# Mutating a nanobody against a Paenibacillus DUF3888 domain-containing protein

Target sequence: MHCTATLSPKISDAITGYYGEPRLYGLYDAEILNIDRLFEGSFYFRVKVLVKTFVGAHNPPYGNEIITLSVSALGVSVDHFEHRKG

Starting nanobody, numbered sequentially: QVQLVESGGGLVQAGGSLRLSCAASGNISSNKIMGWYRQTPGSQRELVATIARLSKYGAGNTNYVDSVKGRFTISGDNAKNTVYLQMSSLKPEDTAVYYCNLVQLIVGSLELEEYWGQGTQVTVSS

Co-folded model of the target and the binder:
Amino acid sequence: MHCTATLSPKISDAITGYYGEPRLYGLYDAEILNIDRLFEGSFYFRVKVLVKTFVGAHNPPYGNEIITLSVSALGVSVDHFEHRKG
Amino acid sequence: QVQLVESGGGLVQAGGSLRLSCAASGNISSNKIMGWYRQTPGSQRELVATIARLSKYGAGNTNYVDSVKGRFTISGDNAKNTVYLQMSSLKPEDTAVYYCNLVQLIVGSLELEEYWGQGTQVTVSS
């Protein structure tokens, strides 16, 4: 048995919220910076991910978006968003 | 999909040693954390040790519960997608079913996945 959660809808929403418009980001460039289990024996995590944003065909301006998410089988929520100029 | 297969459990006298192995097969991401948990009847699974492959945080890739520090060592063989738990100075209190765990981010889909092994019994007699 395994559990899974899809992070991309919440990541996309957070990016749009920061920029006021959608931005593209590299699905292959995503990195896990940290993962903490919040309750032992459960699919319940705090995950910090880095995604790299751009416009058009990988054009500037670039962004490094550090997104902290709470992830469970019941849902994904964004706890914190940090933008750094790329 | 991913399968995790544990091996190396068994019966050992207090003060003895065992080495557990966990081989992961299937679609394995480089963005992963693997580890060992243990469980006794009537209790929740508890963390024993984890090892992460987060390159930006290479130092401090391992984590242990306090009760096993200095006695257990987690290590990995990335070419084989395998992690090991070297258990030394075993105590009766270490008796439990030991489970391998994998949590990974699939980069193309941005899916966080968790897998568990079937478990291997470790019994430490006094």

All structures and binding outcomes here are computed predictions, not measurements.

## K56Y/G108M/E114W

How does K56Y/G108M/E114W change binding relative to the starting template? It erodes predicted binding. In the binder's CDR3, Trp114 keeps the backbone hydrogen bond to target Cys3 and reaches Val71, but gives up Glu114's salt bridge to target Arg37. That loss may outweigh the new packing, as the other mutated positions hardly meet the target.

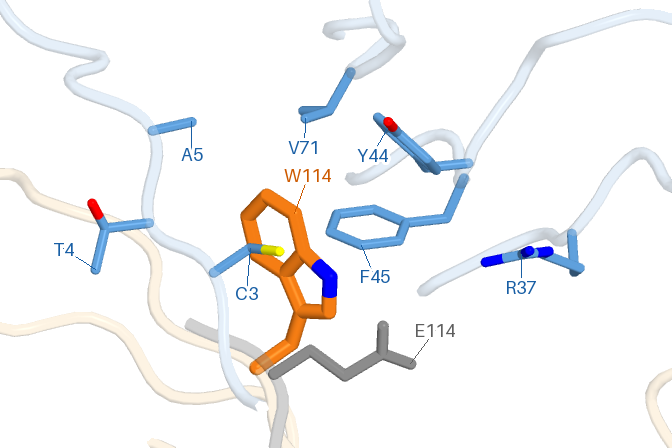
E114W near target Cys3, Arg37 and Val71, with the old side chain gray, the new one orange and target residues blue. Here and below, any dashes link polar atoms that lie close in one sampled model; the text follows the consensus of the predictions, so the two can differ.

## V103F/L110I/L112Q

Is binding up, down or flat after V103F/L110I/L112Q? Far down, the prediction says, with no reliable bound arrangement to inspect. The template's Leu112 sits among target Leu7, Phe45, Val47 and Val71. Polar glutamine plausibly suits that hydrophobic pocket poorly, though the other mutations may contribute.

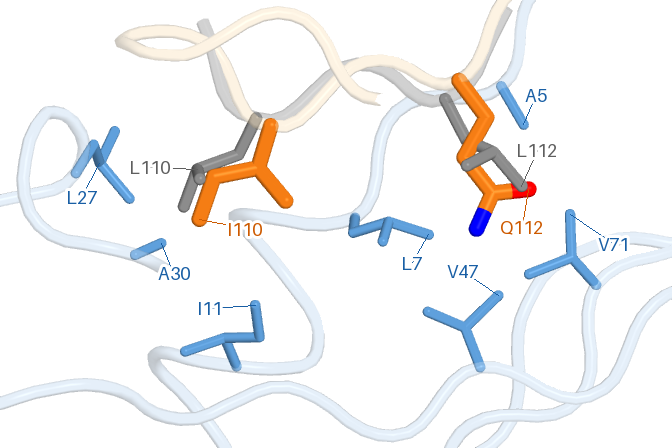
L112Q and L110I with target Leu7, Leu27, Val47 and Val71.

## L112Y/Y115R

Would the nanobody bind better or worse after L112Y/Y115R? Worse, as modelled. Binder Tyr112 keeps leucine's pocket contacts and adds target Ile35 and Phe43, while binder Arg115 gains a hydrogen bond to target His2. However, framework residues Tyr37 and Trp116 stop packing against target Arg37, so the added bulk may unsettle the neighbouring interface.

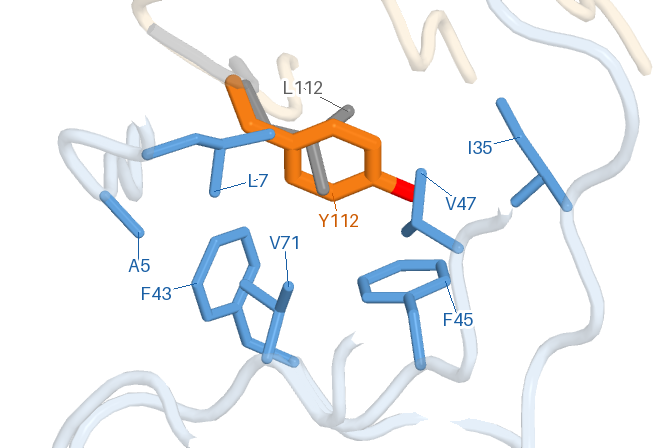
L112Y among target Leu7, Ile35, Phe43 and Phe45.

## Y57K/V103I/L110P/Y115F

Does Y57K/V103I/L110P/Y115F raise, lower or preserve binding? It lowers predicted binding. Binder position 57 loses its contact with target Leu33, and position 103 with target Ile35. Binder Pro110 reaches target Ile11 but leaves Ser8 and Tyr25. Thinner packing at several sites is a likely cause.

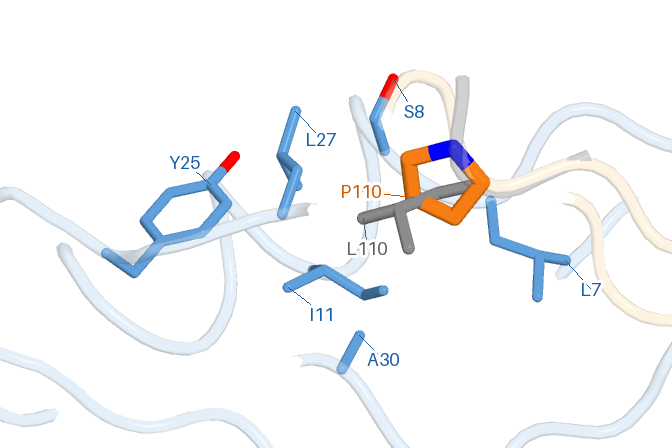
L110P beside target Ser8, Ile11, Tyr25 and Leu27.

## V103G/L110M/E114Q

Does V103G/L110M/E114Q build on, match or undermine the template's binding? It is predicted to undermine it badly. Binder Met110 adds a contact with target Ala30, but Gly103 has no side chain to cover target Ile35 and Phe45, and neutral Gln114 cannot form the salt bridge. Either loss could matter.

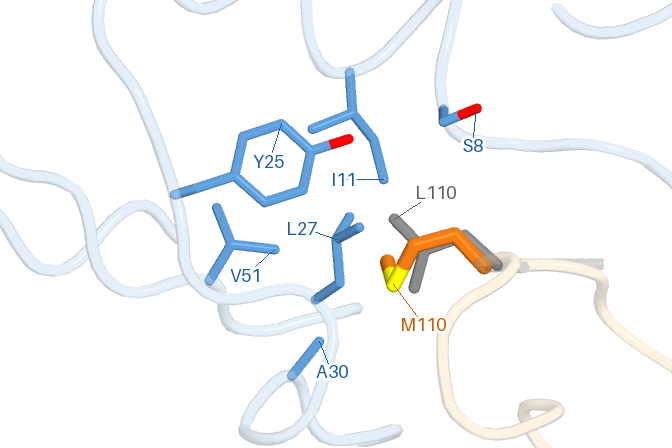
L110M near target Tyr25, Leu27 and Ala30.

## N31E/E114I

What does N31E/E114I do to binding? It weakens computed binding. In CDR1, Asn31 hydrogen-bonds to the backbone of target Ile32; glutamate only grazes that stretch, perhaps repelled by the target's own Glu31. Binder Ile114 still touches target Phe43 but offers Arg37 no opposite charge.

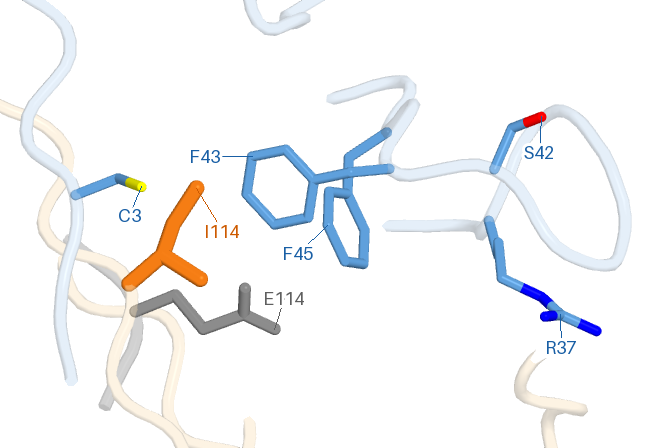
E114I beside target Cys3, Arg37 and Phe43.

## I33F/V103I/L110Q/E111V

Up, down or flat: where does binding go with I33F/V103I/L110Q/E111V? Up in the prediction, and this candidate becomes the template. Binder Gln110 hydrogen-bonds to the backbone of target Leu27, which leucine's side chain cannot do. Binder Phe33 spreads over target Ile32, Asn34 and Ile35, although later models keep only Ile35. Binder Ile103 retains valine's partners, and position 111 shifts from target Thr6 to Thr4. The new bond and broader packing may both help.

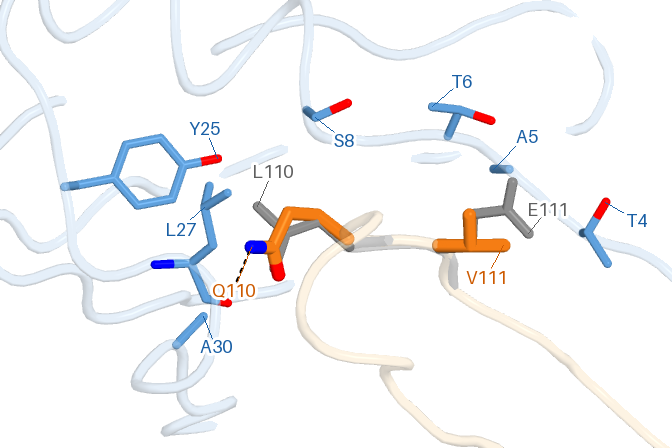
L110Q and E111V with target Thr4, Thr6, Ser8 and Leu27.

## M34W/A52L

Should binding be better or worse with M34W/A52L? Better, as computed, and both mutations are carried forward. In CDR2, Leu52 reaches target Ile32 and Leu33, where alanine makes no lasting contact. Covering these hydrophobic residues probably helps. Binder position 34 stays off the target, but an indirect contribution from tryptophan remains possible.

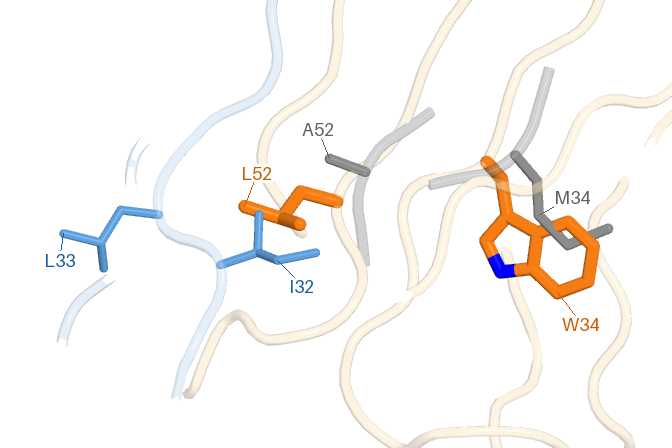
A52L and M34W with target Ile32 and Leu33.

## N101Y/I103T

Is binding raised, lowered or preserved by N101Y/I103T? Sharply lowered, in the model. Binder Tyr101 still hydrogen-bonds to target Arg37, but the binder's Thr103 and Phe33 both lose target Ile35, and its Asn31 loses bonds to the target backbone. A bulky ring beside a smaller, more polar residue may shift this whole face.

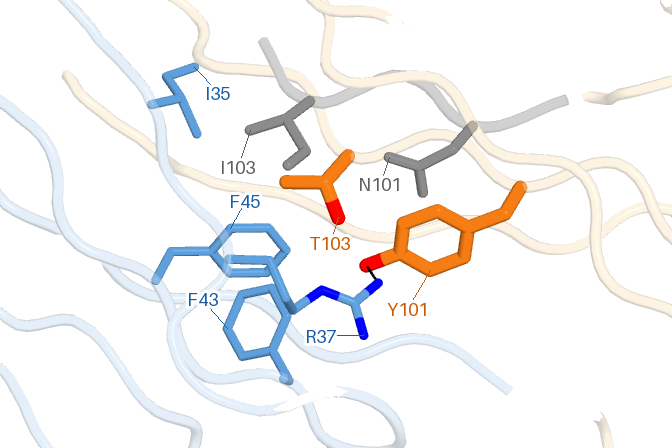
I103T and N101Y near target Ile35, Arg37 and Phe45.

## F33W/L54R/E114V/Y115W

Does F33W/L54R/E114V/Y115W strengthen, maintain or loosen the template's hold? It loosens the predicted hold. Binder Trp33, Arg54 and Trp115 gain packing against target Arg37, Ile32 and His2, respectively. That apparently fails to compensate for Val114 dropping the salt bridge and binder Leu112 slipping off target Val71.

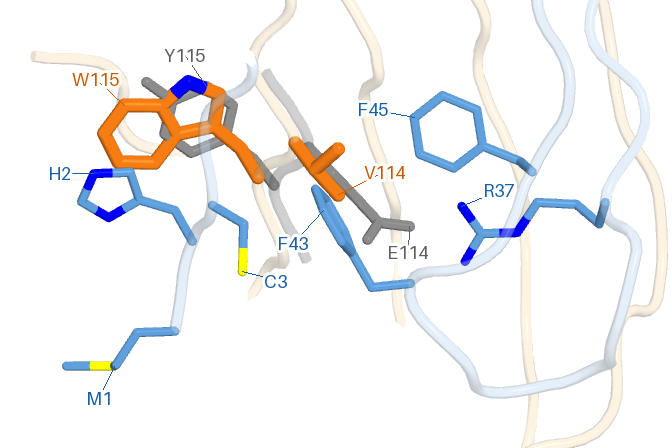
E114V and Y115W with target His2, Arg37 and Phe43.

## L54F/V111W/E114I

How is binding affected by L54F/V111W/E114I? It is expected to fall steeply. Neither new binder ring finds a seat: Phe54 makes no stable contact, and Trp111 trades valine's packing on target Thr4 for a brush with Ala5 and Thr6. Binder Ile114 also removes the salt bridge, probably adding to the cost.

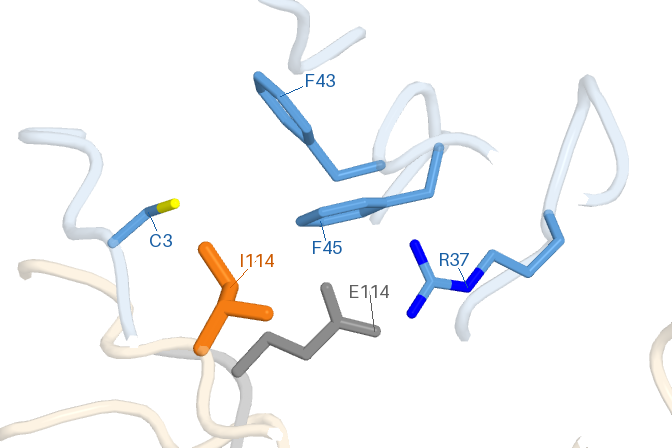
E114I near target Cys3, Arg37 and Phe45.

## N101D/Q110W/E114S/Y115V

Does binding go up, go down or stay flat with N101D/Q110W/E114S/Y115V? Far down, by prediction. Binder Asp101 takes over the salt bridge to target Arg37 that Ser114 gives up. Binder Trp110 reaches target Val49 and Val51 but loses the bond to Leu27, while the binder's Asn31 and Leu52 lose interactions with target Ile32. The new contacts seem to be poor substitutes.

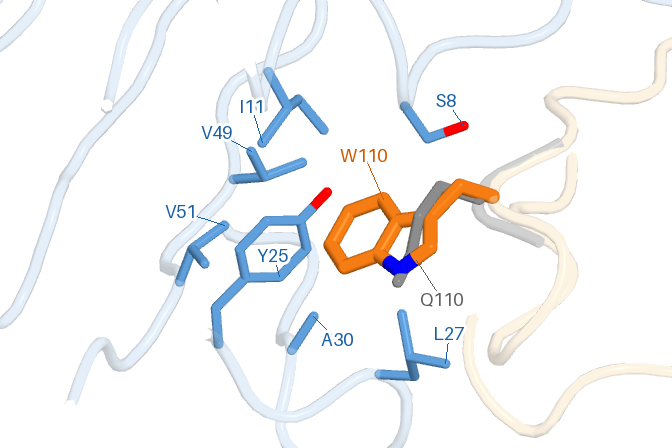
Q110W among target Ile11, Leu27, Val49 and Val51.

## F33W/G108L

With F33W/G108L, would the nanobody hold its target more tightly or less? Much less tightly, as modelled. Binder Gly108 shares a backbone hydrogen bond with target Leu27, which Leu108 loses, and the neighbouring CDR3 residues shed contacts with target Ala30, Ser8 and Ile11. The loop may need glycine's flexibility. Binder Trp33 keeps target Ile35 and adds Phe45, but its effect cannot be separated.

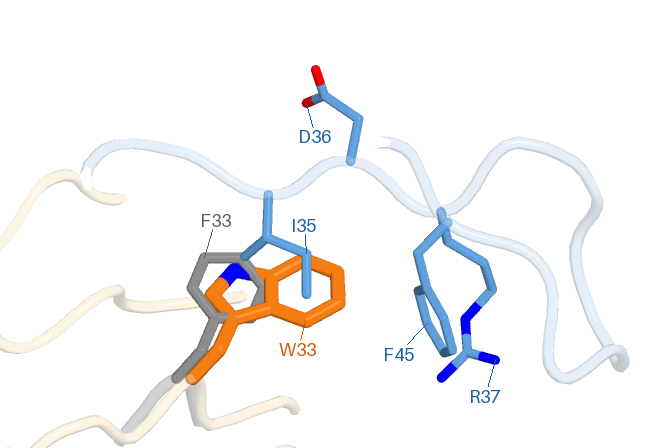
F33W beside target Ile35, Arg37 and Phe45.

## N31Q/K56T/S109D

Will N31Q/K56T/S109D raise, lower or preserve binding? It raises predicted binding, making this candidate the template. The contacts do not explain why. Binder Gln31 keeps asparagine's bond to the backbone of target Ile32, though not to Ala30. Binder Asp109 bonds through its backbone to target Ser8 just as serine does, and position 56 still has no firm partner.

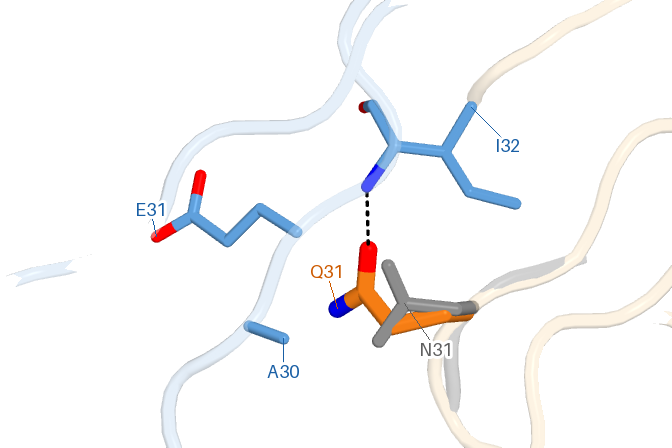
N31Q with target Ala30, Glu31 and Ile32.

## Q110L/E114D

Does Q110L/E114D improve on the template, keep pace or fall behind? It falls behind in computed binding. Binder Asp114 retains the salt bridge, and Leu110 retains packing against target Ser8, Ile11 and Tyr25. Glutamine's missing bond to target Leu27 is a plausible cause, though the shorter acid may also fit less well.

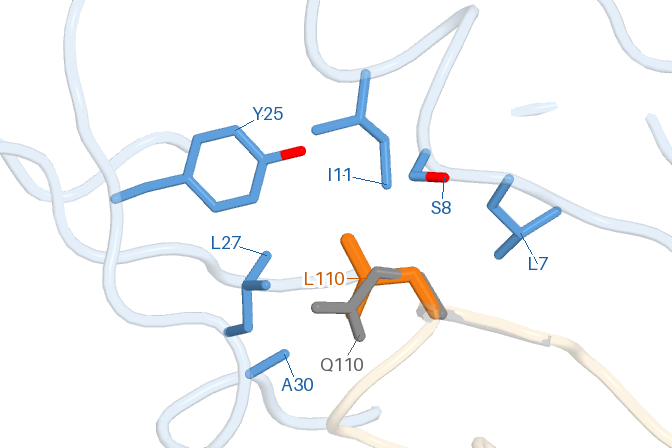
Q110L near target Ser8, Ile11, Tyr25 and Leu27.

## L112G/E113D/E114D

What happens to binding with L112G/E113D/E114D? It drops greatly in the prediction, and no trustworthy complex emerges. Glycine removes the side chain that the template rests against target Leu7 and Val71, presumably leaving that pocket empty. Shortening the binder's glutamates beside target Thr4 and Arg37 could compound the loss.

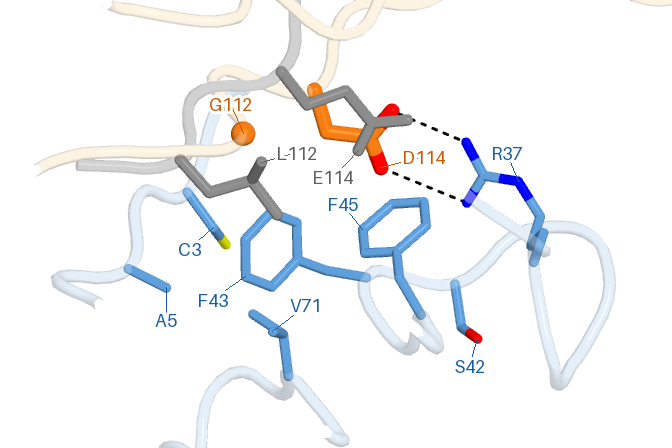
E114D and L112G with target Ala5, Arg37 and Val71.

## F33R/L52Y/E113S

After F33R/L52Y/E113S, is binding up, down or flat? Predicted binding is far down. Binder Tyr52 only skims target Ile32 and Leu33, where leucine packs, and binder Ser113 largely loses target Thr4. Binder Arg33 gains a bond to the backbone of target Ile35, but its charge may be unwelcome beside that hydrophobic side chain.

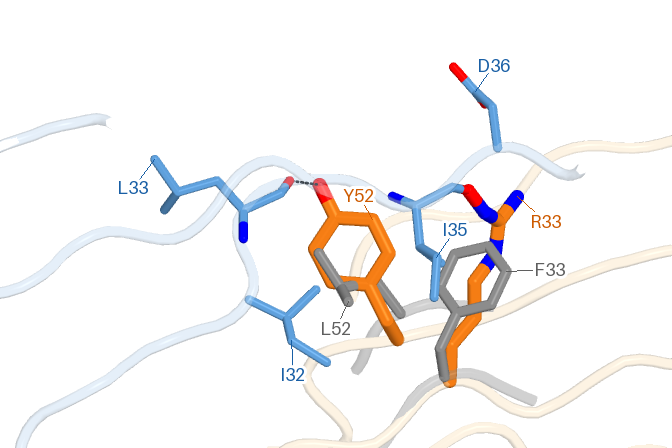
L52Y and F33R near target Ile32, Leu33 and Ile35.

## F33L/N101Q/I103N/V111L

Does a candidate with F33L/N101Q/I103N/V111L bind better or worse? Worse, the model suggests. Binder Gln101 loses the hydrogen bond to target Arg37, and binder Asn103 puts a polar amide against target Ile35 and Phe45. These costs may prevail even though the binder's Leu33 keeps its contact and its Leu111 packs more fully along target Thr4 to Thr6.

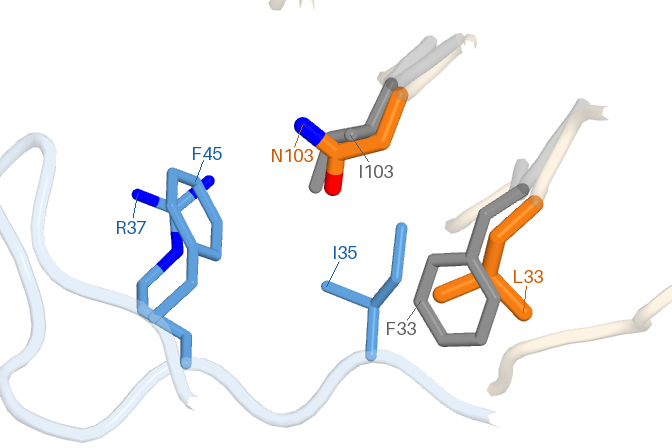
I103N and F33L with target Ile35, Arg37 and Phe45.

## Q31N/L52A/Q110L

Does Q31N/L52A/Q110L leave binding higher, lower or unchanged? Much lower, as computed. Restoring these starting residues removes position 31's packing on target Glu31 and Ile32, position 52's on target Ile32 and Leu33, and position 110's bond to target Leu27. This suggests that those interactions matter collectively.

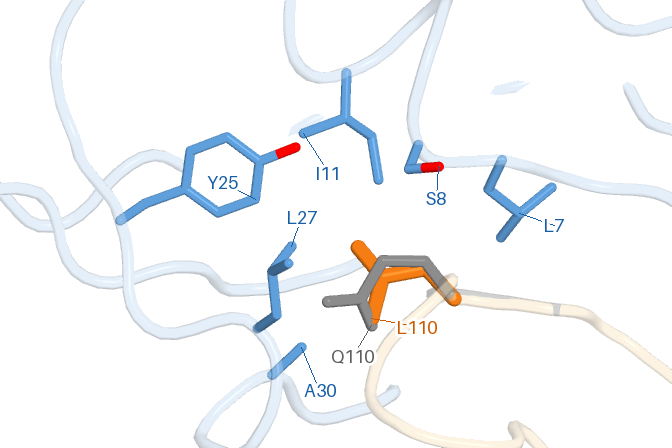
Q110L beside target Leu7, Ile11, Tyr25 and Leu27.

## The resulting design

Which candidate is best overall? The one combining I33F/V103I/L110Q/E111V, M34W/A52L and N31Q/K56T/S109D, which has a confidently modelled interface and is predicted to bind far better than the start.

Final sequence: QVQLVESGGGLVQAGGSLRLSCAASGNISSQKFWGWYRQTPGSQRELVATILRLSTYGAGNTNYVDSVKGRFTISGDNAKNTVYLQMSSLKPEDTAVYYCNLIQLIVGDQVLEEYWGQGTQVTVSS

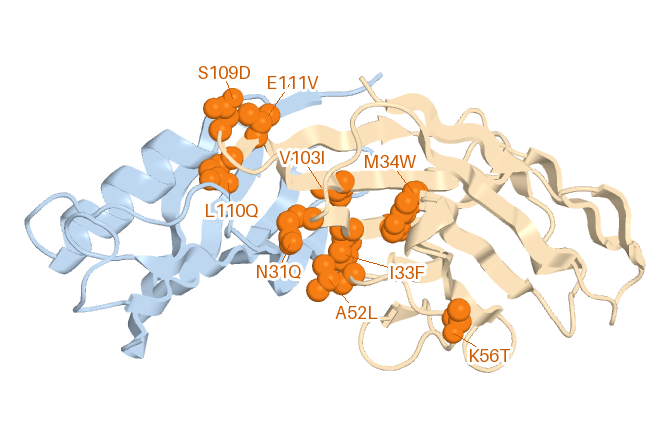
The final complex, with the target pale blue, the binder pale orange and side chains that differ from the start as orange spheres.

## What does this target want from a binder?

The predictions favor a CDR3 whose backbone pairs with the target's, with binder positions 108, 110, 112 and 114 bonding to target Leu27, Leu7, Ala5 and Cys3, respectively. Side-chain preferences are inferences, since every candidate carries several mutations. In this loop they point to flexible Gly108, hydrogen-bonding Gln110 and aliphatic Leu112. Target Arg37 appears best served by the binder's acidic Glu114, with hydrogen bonds from its Tyr37 and Asn101.

Hydrophobic cover is favored elsewhere: binder Phe33 and Ile103 over target Ile35, and binder Leu52 over target Ile32 and Leu33, with an amide at binder position 31 bonding to the nearby target backbone.

The predictions argue against replacing the binder's Glu114 or Leu112, putting glycine or polar residues at 103, and adding bulk at 108. Larger aromatic rings often add contacts, yet those candidates tend to fare worse when existing hydrogen bonds or the salt bridge are lost.